Nanobody variants against an Arm DNA-binding domain-containing protein

The target is an Arm DNA-binding domain-containing protein from Gammaproteobacteria.

Target sequence: MQKSFRFTNSSIKALPANTDTKSTELEVSDTEVIGLKCLSGRTGNKRFLLRYTFHGTKKSISIGRFPEIDVGTARQIARRHKEAIALGNDPKAERDNYRAMPTLSEFFHLTYVPFIKRHKKS

Starting nanobody, numbered sequentially along the chain: QWQLVESGGGLVQAGGSLRLSCTASGFTSRIWFIGWYRQTAGNEREWVAFIWRGGGISYADSVKGRFTISRDNAKNTVYLQMNSLKPEDTAVYYCATWSRGDSYRLSWGQGTPVTVSS

Structure prediction before any mutation:
Amino acid sequence: MQKSFRFTNSSIKALPANTDTKSTELEVSDTEVIGLKCLSGRTGNKRFLLRYTFHGTKKSISIGRFPEIDVGTARQIARRHKEAIALGNDPKAERDNYRAMPTLSEFFHLTYVPFIKRHKKS
Amino acid sequence: QWQLVESGGGLVQAGGSLRLSCTASGFTSRIWFIGWYRQTAGNEREWVAFIWRGGGISYADSVKGRFTISRDNAKNTVYLQMNSLKPEDTAVYYCATWSRGDSYRLSWGQGTPVTVSS
């Protein structure tokens, strides 16, 4: 089975359940967004994650489950994480920094912390 | 207690235009993006366009150049302007947020049907 290909909703939906007794999940890689993975479990349940390196350490961050998170959404989330990595920020640490995320009011009124606000004003 | 209220769907001829609206209220969780998905019969919901925290915008390739997402901060409303509509744009359009409280969640509106006739 090819384990690296351009993801589509159809190809991910068709990804077989993992039948290998030596692993818990079948892992495939997207060729469009490097580091984006889909993992298929014993029952054929599918989830996305991003594998990345930050300051020499290999890390991963969960994105969500297919089909609630479609391939297009998974790619956009992965790209946002890769943008953060390129700026020197660890997306896993940002996930744990709940207060850095906007409230509903802040989302519409752009009242973020200065670093985020400076970036978004541009 | 939270709400996502879509409006603006309907029947339109190919080549026509529609503007969808989504008003968000009552969310106590933090918001990563607000945007639009669509679903055709027999298929999974697929993304269309997002506005990210801080104003960044993403479009699906199938709608680039024809659809425009925007927001009206005074009304807490996100719009999807759909121009040059094609029969393949026929779908139920959903407003959605991806937010974080205790866990990551997509929250969905009820959807607004759009039919594009040839």

Every structure and binding outcome described here is predicted by computer, and none has been measured.

The first variant, R30L+W52Y, alters CDR1 and CDR2 and is predicted to bind far more weakly than the starting design. Originally, the binder's Arg30 forms a salt bridge with target Glu106, while its Trp52 rests against Gln76, Ile77 and Arg80 on a target helix. Leucine has no charge, and tyrosine offers a smaller ring. The variant cannot be placed reliably on the target, and the two effects cannot be separated.

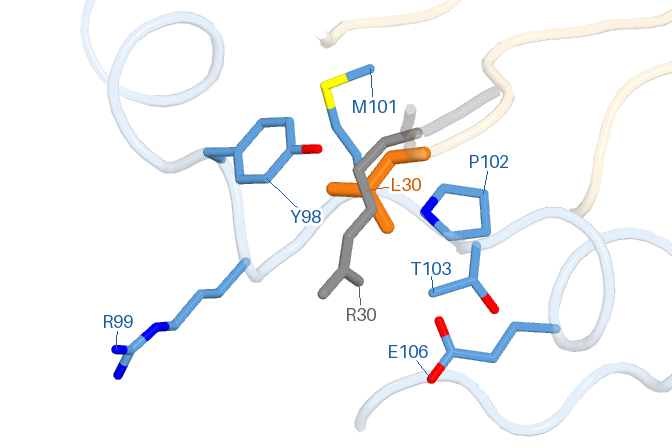
R30L near target Met101 and Glu106, overlaid on the earlier pose, with the old side chain gray, the new one orange and target residues blue. These views use one predicted model apiece and draw its polar contacts as dashes; the description keeps to bonds found in a majority of the models.

G54D, in CDR2, is predicted to strengthen binding. The glycine only grazes target Leu110, whereas the aspartate forms a salt bridge with target Arg80. Pairing a negative charge with this arginine, which already touches the binder's Trp52, is the likely source of the gain. This variant becomes the current lead.

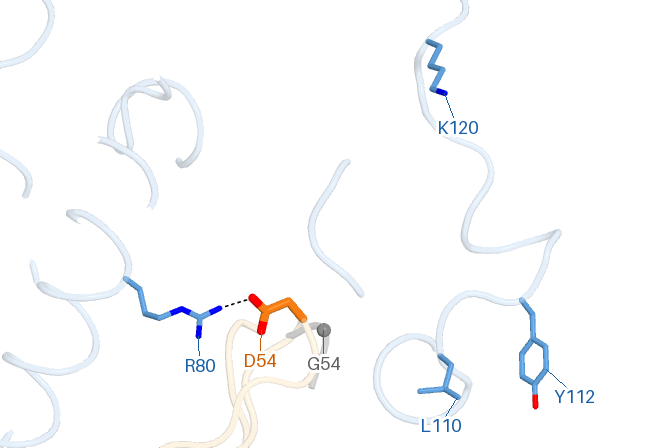
G54D with target Arg80 and Leu110.

With R53S+D102R, in CDR2 and CDR3, the modelled interaction gets stronger. Serine keeps the arginine's contact with target Pro102 but gives up a hydrogen bond to the backbone of target Ala100. Binder position 102 has no stable partner before or after, so the local contacts do not explain the improvement. Both mutations join G54D in the current lead.

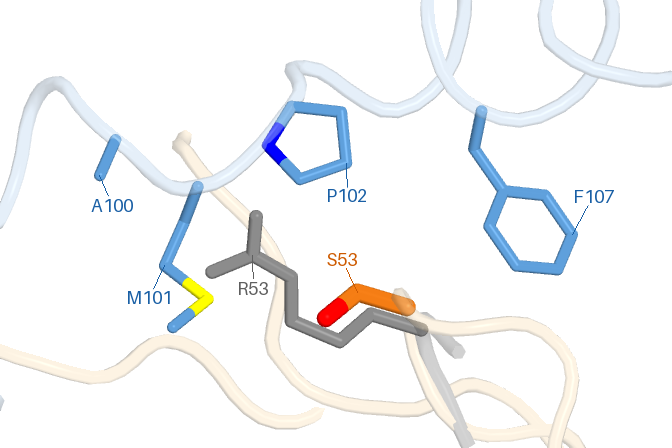
R53S beside target Ala100 and Pro102.

D54F is predicted to weaken binding. The salt bridge to target Arg80 disappears, and the phenylalanine finds no lasting contact to replace it. Because this mutation comes alone, it supports the idea that the charge pair is useful at this CDR2 position.

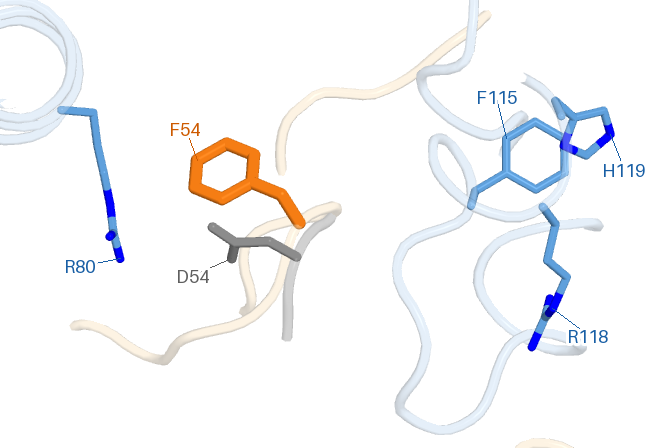
D54F with target Arg80, Phe115 and Arg118.

S53N+L106I, in CDR2 and CDR3, leaves predicted binding about the same. Asparagine lies against target Pro102 as serine does, and isoleucine takes over leucine's contacts with target Glu68 and Ile69. These target loops seem to tolerate conservative exchanges. Neither mutation is kept.

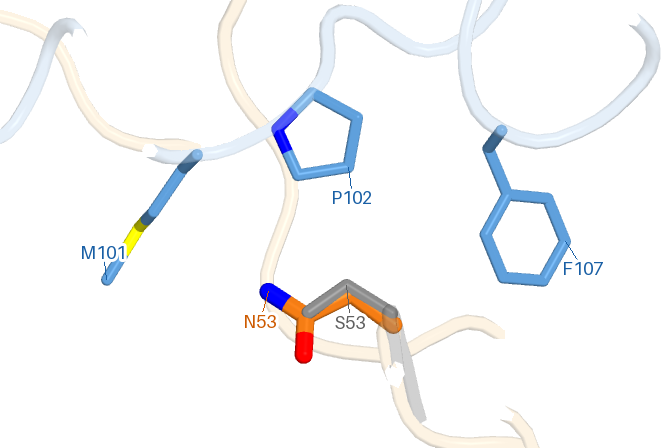
S53N near target Met101, Pro102 and Phe107.

The variant R30H+D54N is predicted to bind much more weakly. Histidine still touches target Tyr98 and Met101, but loses the arginine's hydrogen bonds to them and its salt bridge with target Glu106. Asparagine reduces the salt bridge with target Arg80 to a hydrogen bond. Losing the charge pair with Arg80 probably contributes to the drop, though each mutation's share is unknown.

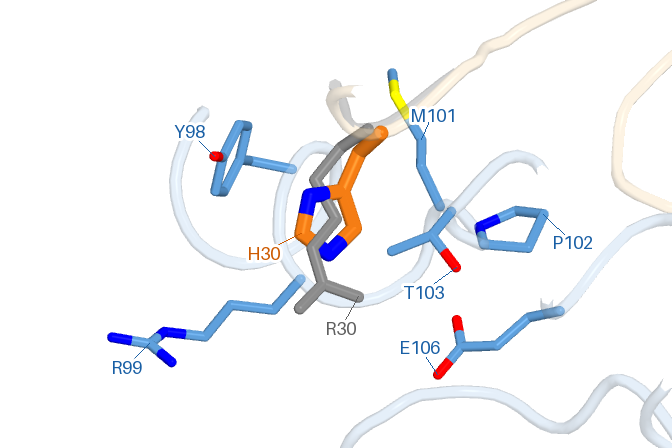
R30H among target Tyr98, Met101 and Glu106.

I51V+W52V shrinks two neighbouring CDR2 side chains, and the modelled interaction gets far weaker. The binder's Val51 preserves the contact with target Phe107. Its Val52, however, reaches only Arg80 on the target helix, letting go of Gln76 and Ile77. A small branched side chain probably cannot cover the surface that tryptophan's broad ring spans.

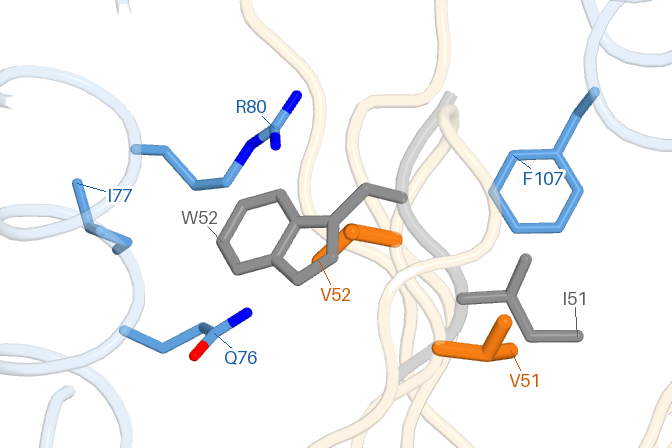
I51V+W52V with target Gln76, Ile77, Arg80 and Phe107.

After I34M+G101D, in CDR1 and CDR3, the modelled interaction is essentially unchanged. The flexible methionine touches both Phe107 and Phe108 of the target, where the current lead's isoleucine touches only Phe107. The aspartate finds no stable partner, although the glycine it replaces brushes target Arg95 and Tyr98. An added contact or a nearby opposite charge need not bring a gain, and the current lead stays.

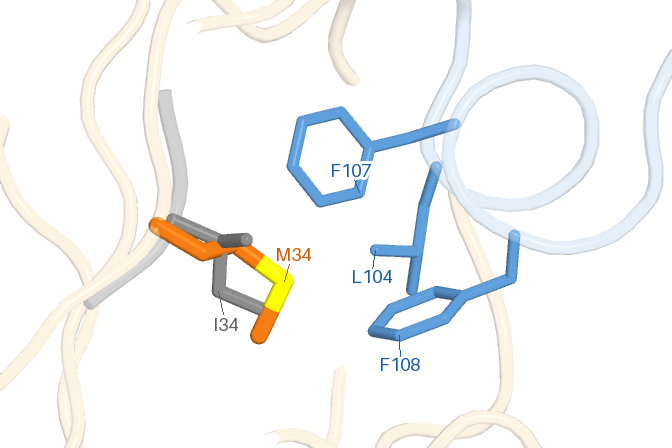
I34M near target Leu104, Phe107 and Phe108.

On its own, W52S is predicted to weaken binding greatly. Serine is far too small to reproduce the tryptophan's packing against target Gln76, Ile77 and Arg80, and no dependable arrangement of the complex emerges. With no second mutation involved, this points to the binder's Trp52 as an anchor.

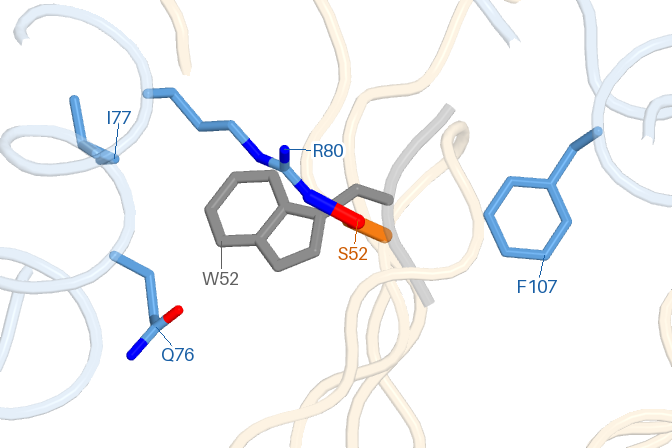
W52S with target Gln76, Ile77 and Arg80.

T28I+G55R, in CDR1 and CDR2, gives a nanobody predicted to bind more weakly. Binder position 28 only skims target Thr103 with either side chain. The new arginine forms a hydrogen bond to the backbone of target Phe107, where glycine has no regular contact, but the binder's Trp47 loses its backbone hydrogen bond to target Asp70. A local gain may thus come at the expense of the fit elsewhere.

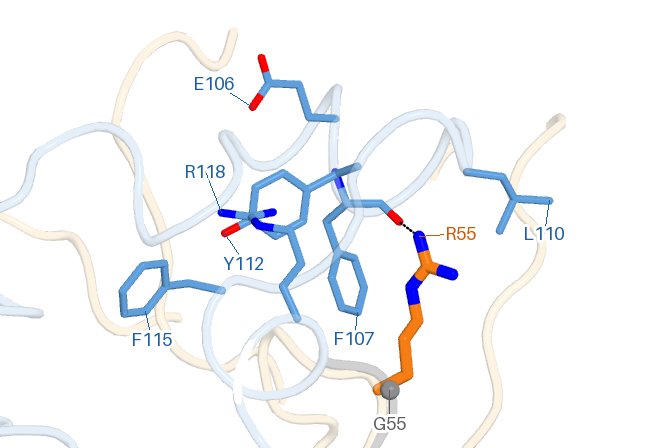
G55R near target Glu106, Phe107 and Leu110.

The R30S+G101A variant is predicted to bind about as tightly as the current lead and is not carried forward. Serine still touches target Met101 and bonds to its backbone, while giving up the arginine's other contacts, including the salt bridge with target Glu106. The alanine in CDR3 makes no persistent contact. That salt bridge therefore appears dispensable.

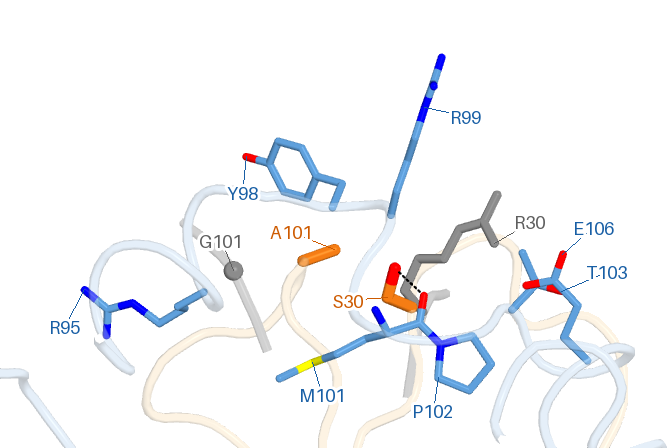
R30S+G101A with target Arg95, Tyr98, Met101 and Glu106.

With W52Q, the modelled interaction gets much weaker, and the nanobody's position on the target becomes uncertain. Glutamine is longer than serine, but it is polar and flexible, with no aromatic face to lay across target Gln76, Ile77 and Arg80. Length alone apparently cannot replace the tryptophan.

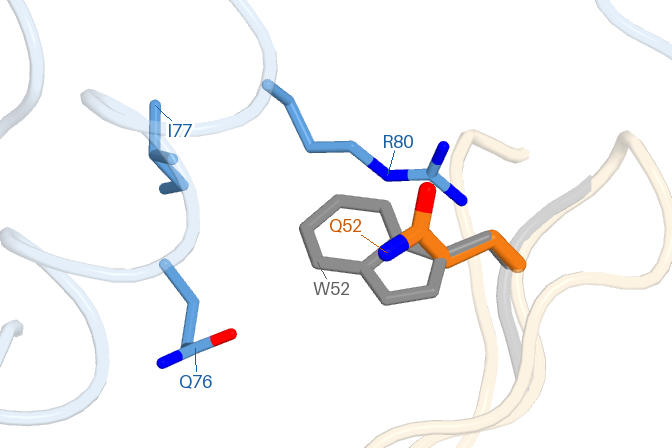
W52Q overlaid on the earlier pose, beside target Gln76, Ile77 and Arg80.

R30Y makes no appreciable difference to predicted binding. Tyrosine lies along target Tyr98, Met101, Pro102 and Thr103, without the arginine's hydrogen bonds or salt bridge. This CDR1 position seems to accept quite different side chains. The current lead is retained.

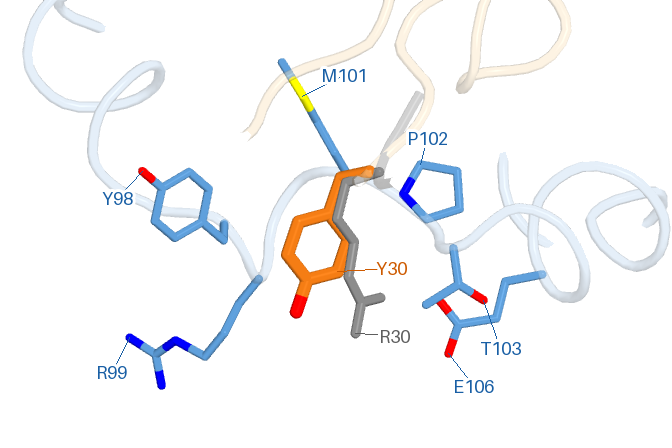
R30Y with target Tyr98, Met101, Pro102 and Thr103.

Together, I31W+D54G, in CDR1 and CDR2, are predicted to weaken binding. Tryptophan keeps the isoleucine's backbone hydrogen bond with target Pro102 and its contacts with target Leu104 and Phe107. It also touches target Thr103 and adds hydrogen bonds to the backbone of Pro102 and Thr103. Returning binder position 54 to glycine, however, removes the salt bridge with target Arg80. That loss probably outweighs anything the larger ring adds, although the effect of I31W alone is unknown. Neither mutation is carried forward.

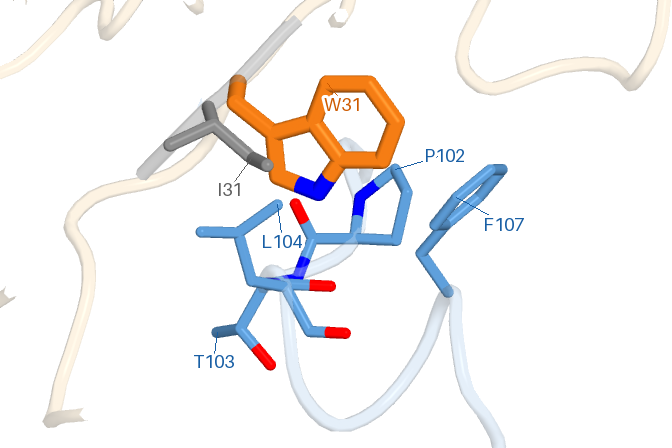
I31W with target Pro102, Thr103, Leu104 and Phe107.

R30S+Y104D, in CDR1 and CDR3, is predicted to bind more tightly. Serine gives up the salt bridge with target Glu106 but forms hydrogen bonds to the backbone of target Tyr98 and Met101. The aspartate trades tyrosine's contact with target Gly64 for a salt bridge with target Arg95. That arginine lies close to the binder's Arg100, so a negative charge may also ease their repulsion. Since R30S brings no gain alongside G101A, Y104D is the likelier contributor, though it is not tested alone. Both mutations enter the current lead.

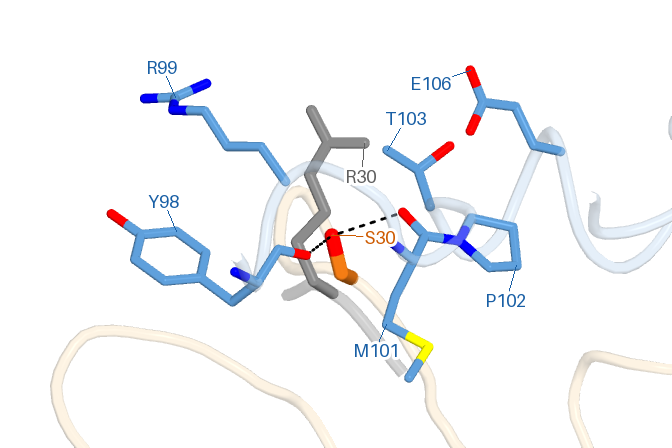
R30S near target Tyr98, Met101 and Glu106.

S58F, in CDR2, is predicted to weaken binding sharply. Serine's hydroxyl forms a hydrogen bond with target Gln76, whereas phenylalanine presses against target Gln76 and Arg80 without that bond. The site seems to prefer a small polar group, perhaps also because the binder's Trp52 already occupies the neighbouring surface.

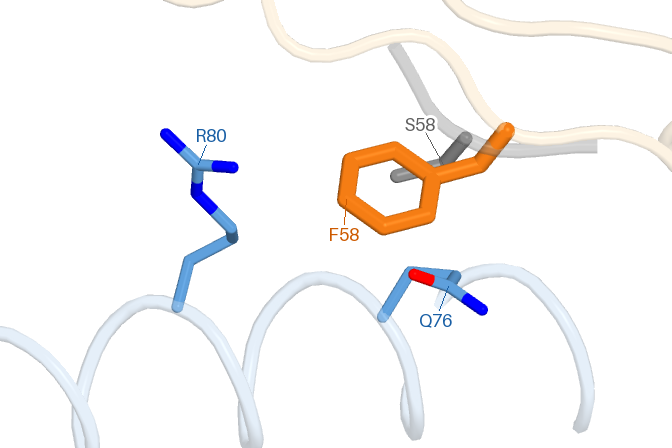
S58F beside target Gln76 and Arg80.

Under F27M+W52T, in CDR1 and CDR2, the modelled interaction gets far weaker. The mutations remove the aromatic ring that meets target Leu104 and the one that covers target Gln76, Ile77 and Arg80. No trustworthy placement is found, so the new contacts are unknown. The other variants at binder position 52 suggest that losing tryptophan would be enough, leaving the effect of F27M open.

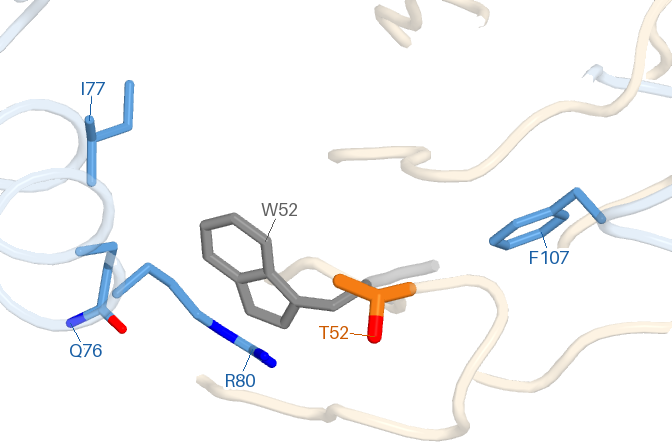
W52T overlaid on the earlier pose, near target Gln76, Ile77 and Arg80.

The F27V+D54W variant is predicted to bind much more weakly. The shorter valine loses phenylalanine's contact with target Leu104, and tryptophan leans on target Arg80 but cannot form the aspartate's salt bridge. Elsewhere, the binder's Phe50 and Trp98 lose contact with target Gln76 and Ile77, respectively. Either mutation or both could be responsible.

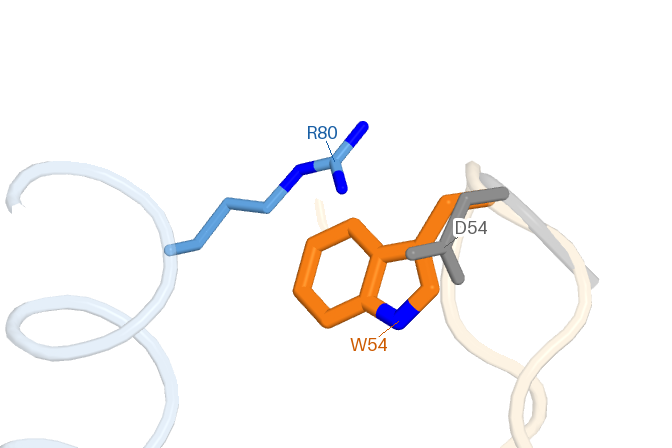
D54W beside target Arg80, with the earlier binder overlaid on the new pose.

The best design overall is R30S+R53S+G54D+D102R+Y104D. It is predicted to bind far more tightly than the starting nanobody, with moderate confidence in the modelled interface.

Final sequence: QWQLVESGGGLVQAGGSLRLSCTASGFTSSIWFIGWYRQTAGNEREWVAFIWSDGGISYADSVKGRFTISRDNAKNTVYLQMNSLKPEDTAVYYCATWSRGRSDRLSWGQGTPVTVSS

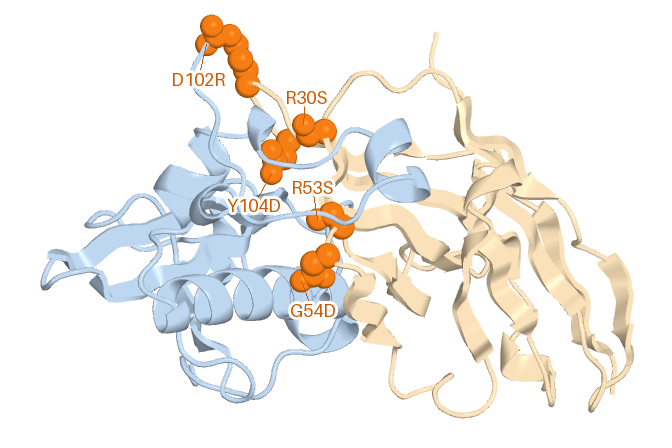
The whole final complex, with the target pale blue, the binder pale orange and the side chains that differ from the start as orange spheres.

The predictions favor a binder that covers the target helix at Gln76, Ile77 and Arg80 with tryptophan at position 52. Every variant that replaces it fares much worse. Beside this anchor, they favor a small hydrogen-bonding side chain at binder position 58 for target Gln76, and aspartate at position 54 for target Arg80. Another aspartate at binder position 104, paired with target Arg95, probably helps as well.

The target's hydrophobic Leu104, Phe107 and Phe108 are met by nonpolar binder residues including Phe27, Ile31, Ile34, Ile51 and Val78, although no variant isolates their contributions. Binder position 30 accepts arginine, serine or tyrosine, and positions 34, 53, 101 and 106 appear to allow some variation. The predictions argue against shrinking the binder's Trp52, removing the negative charge at position 54, or placing a bulky aromatic ring at position 54 or 58.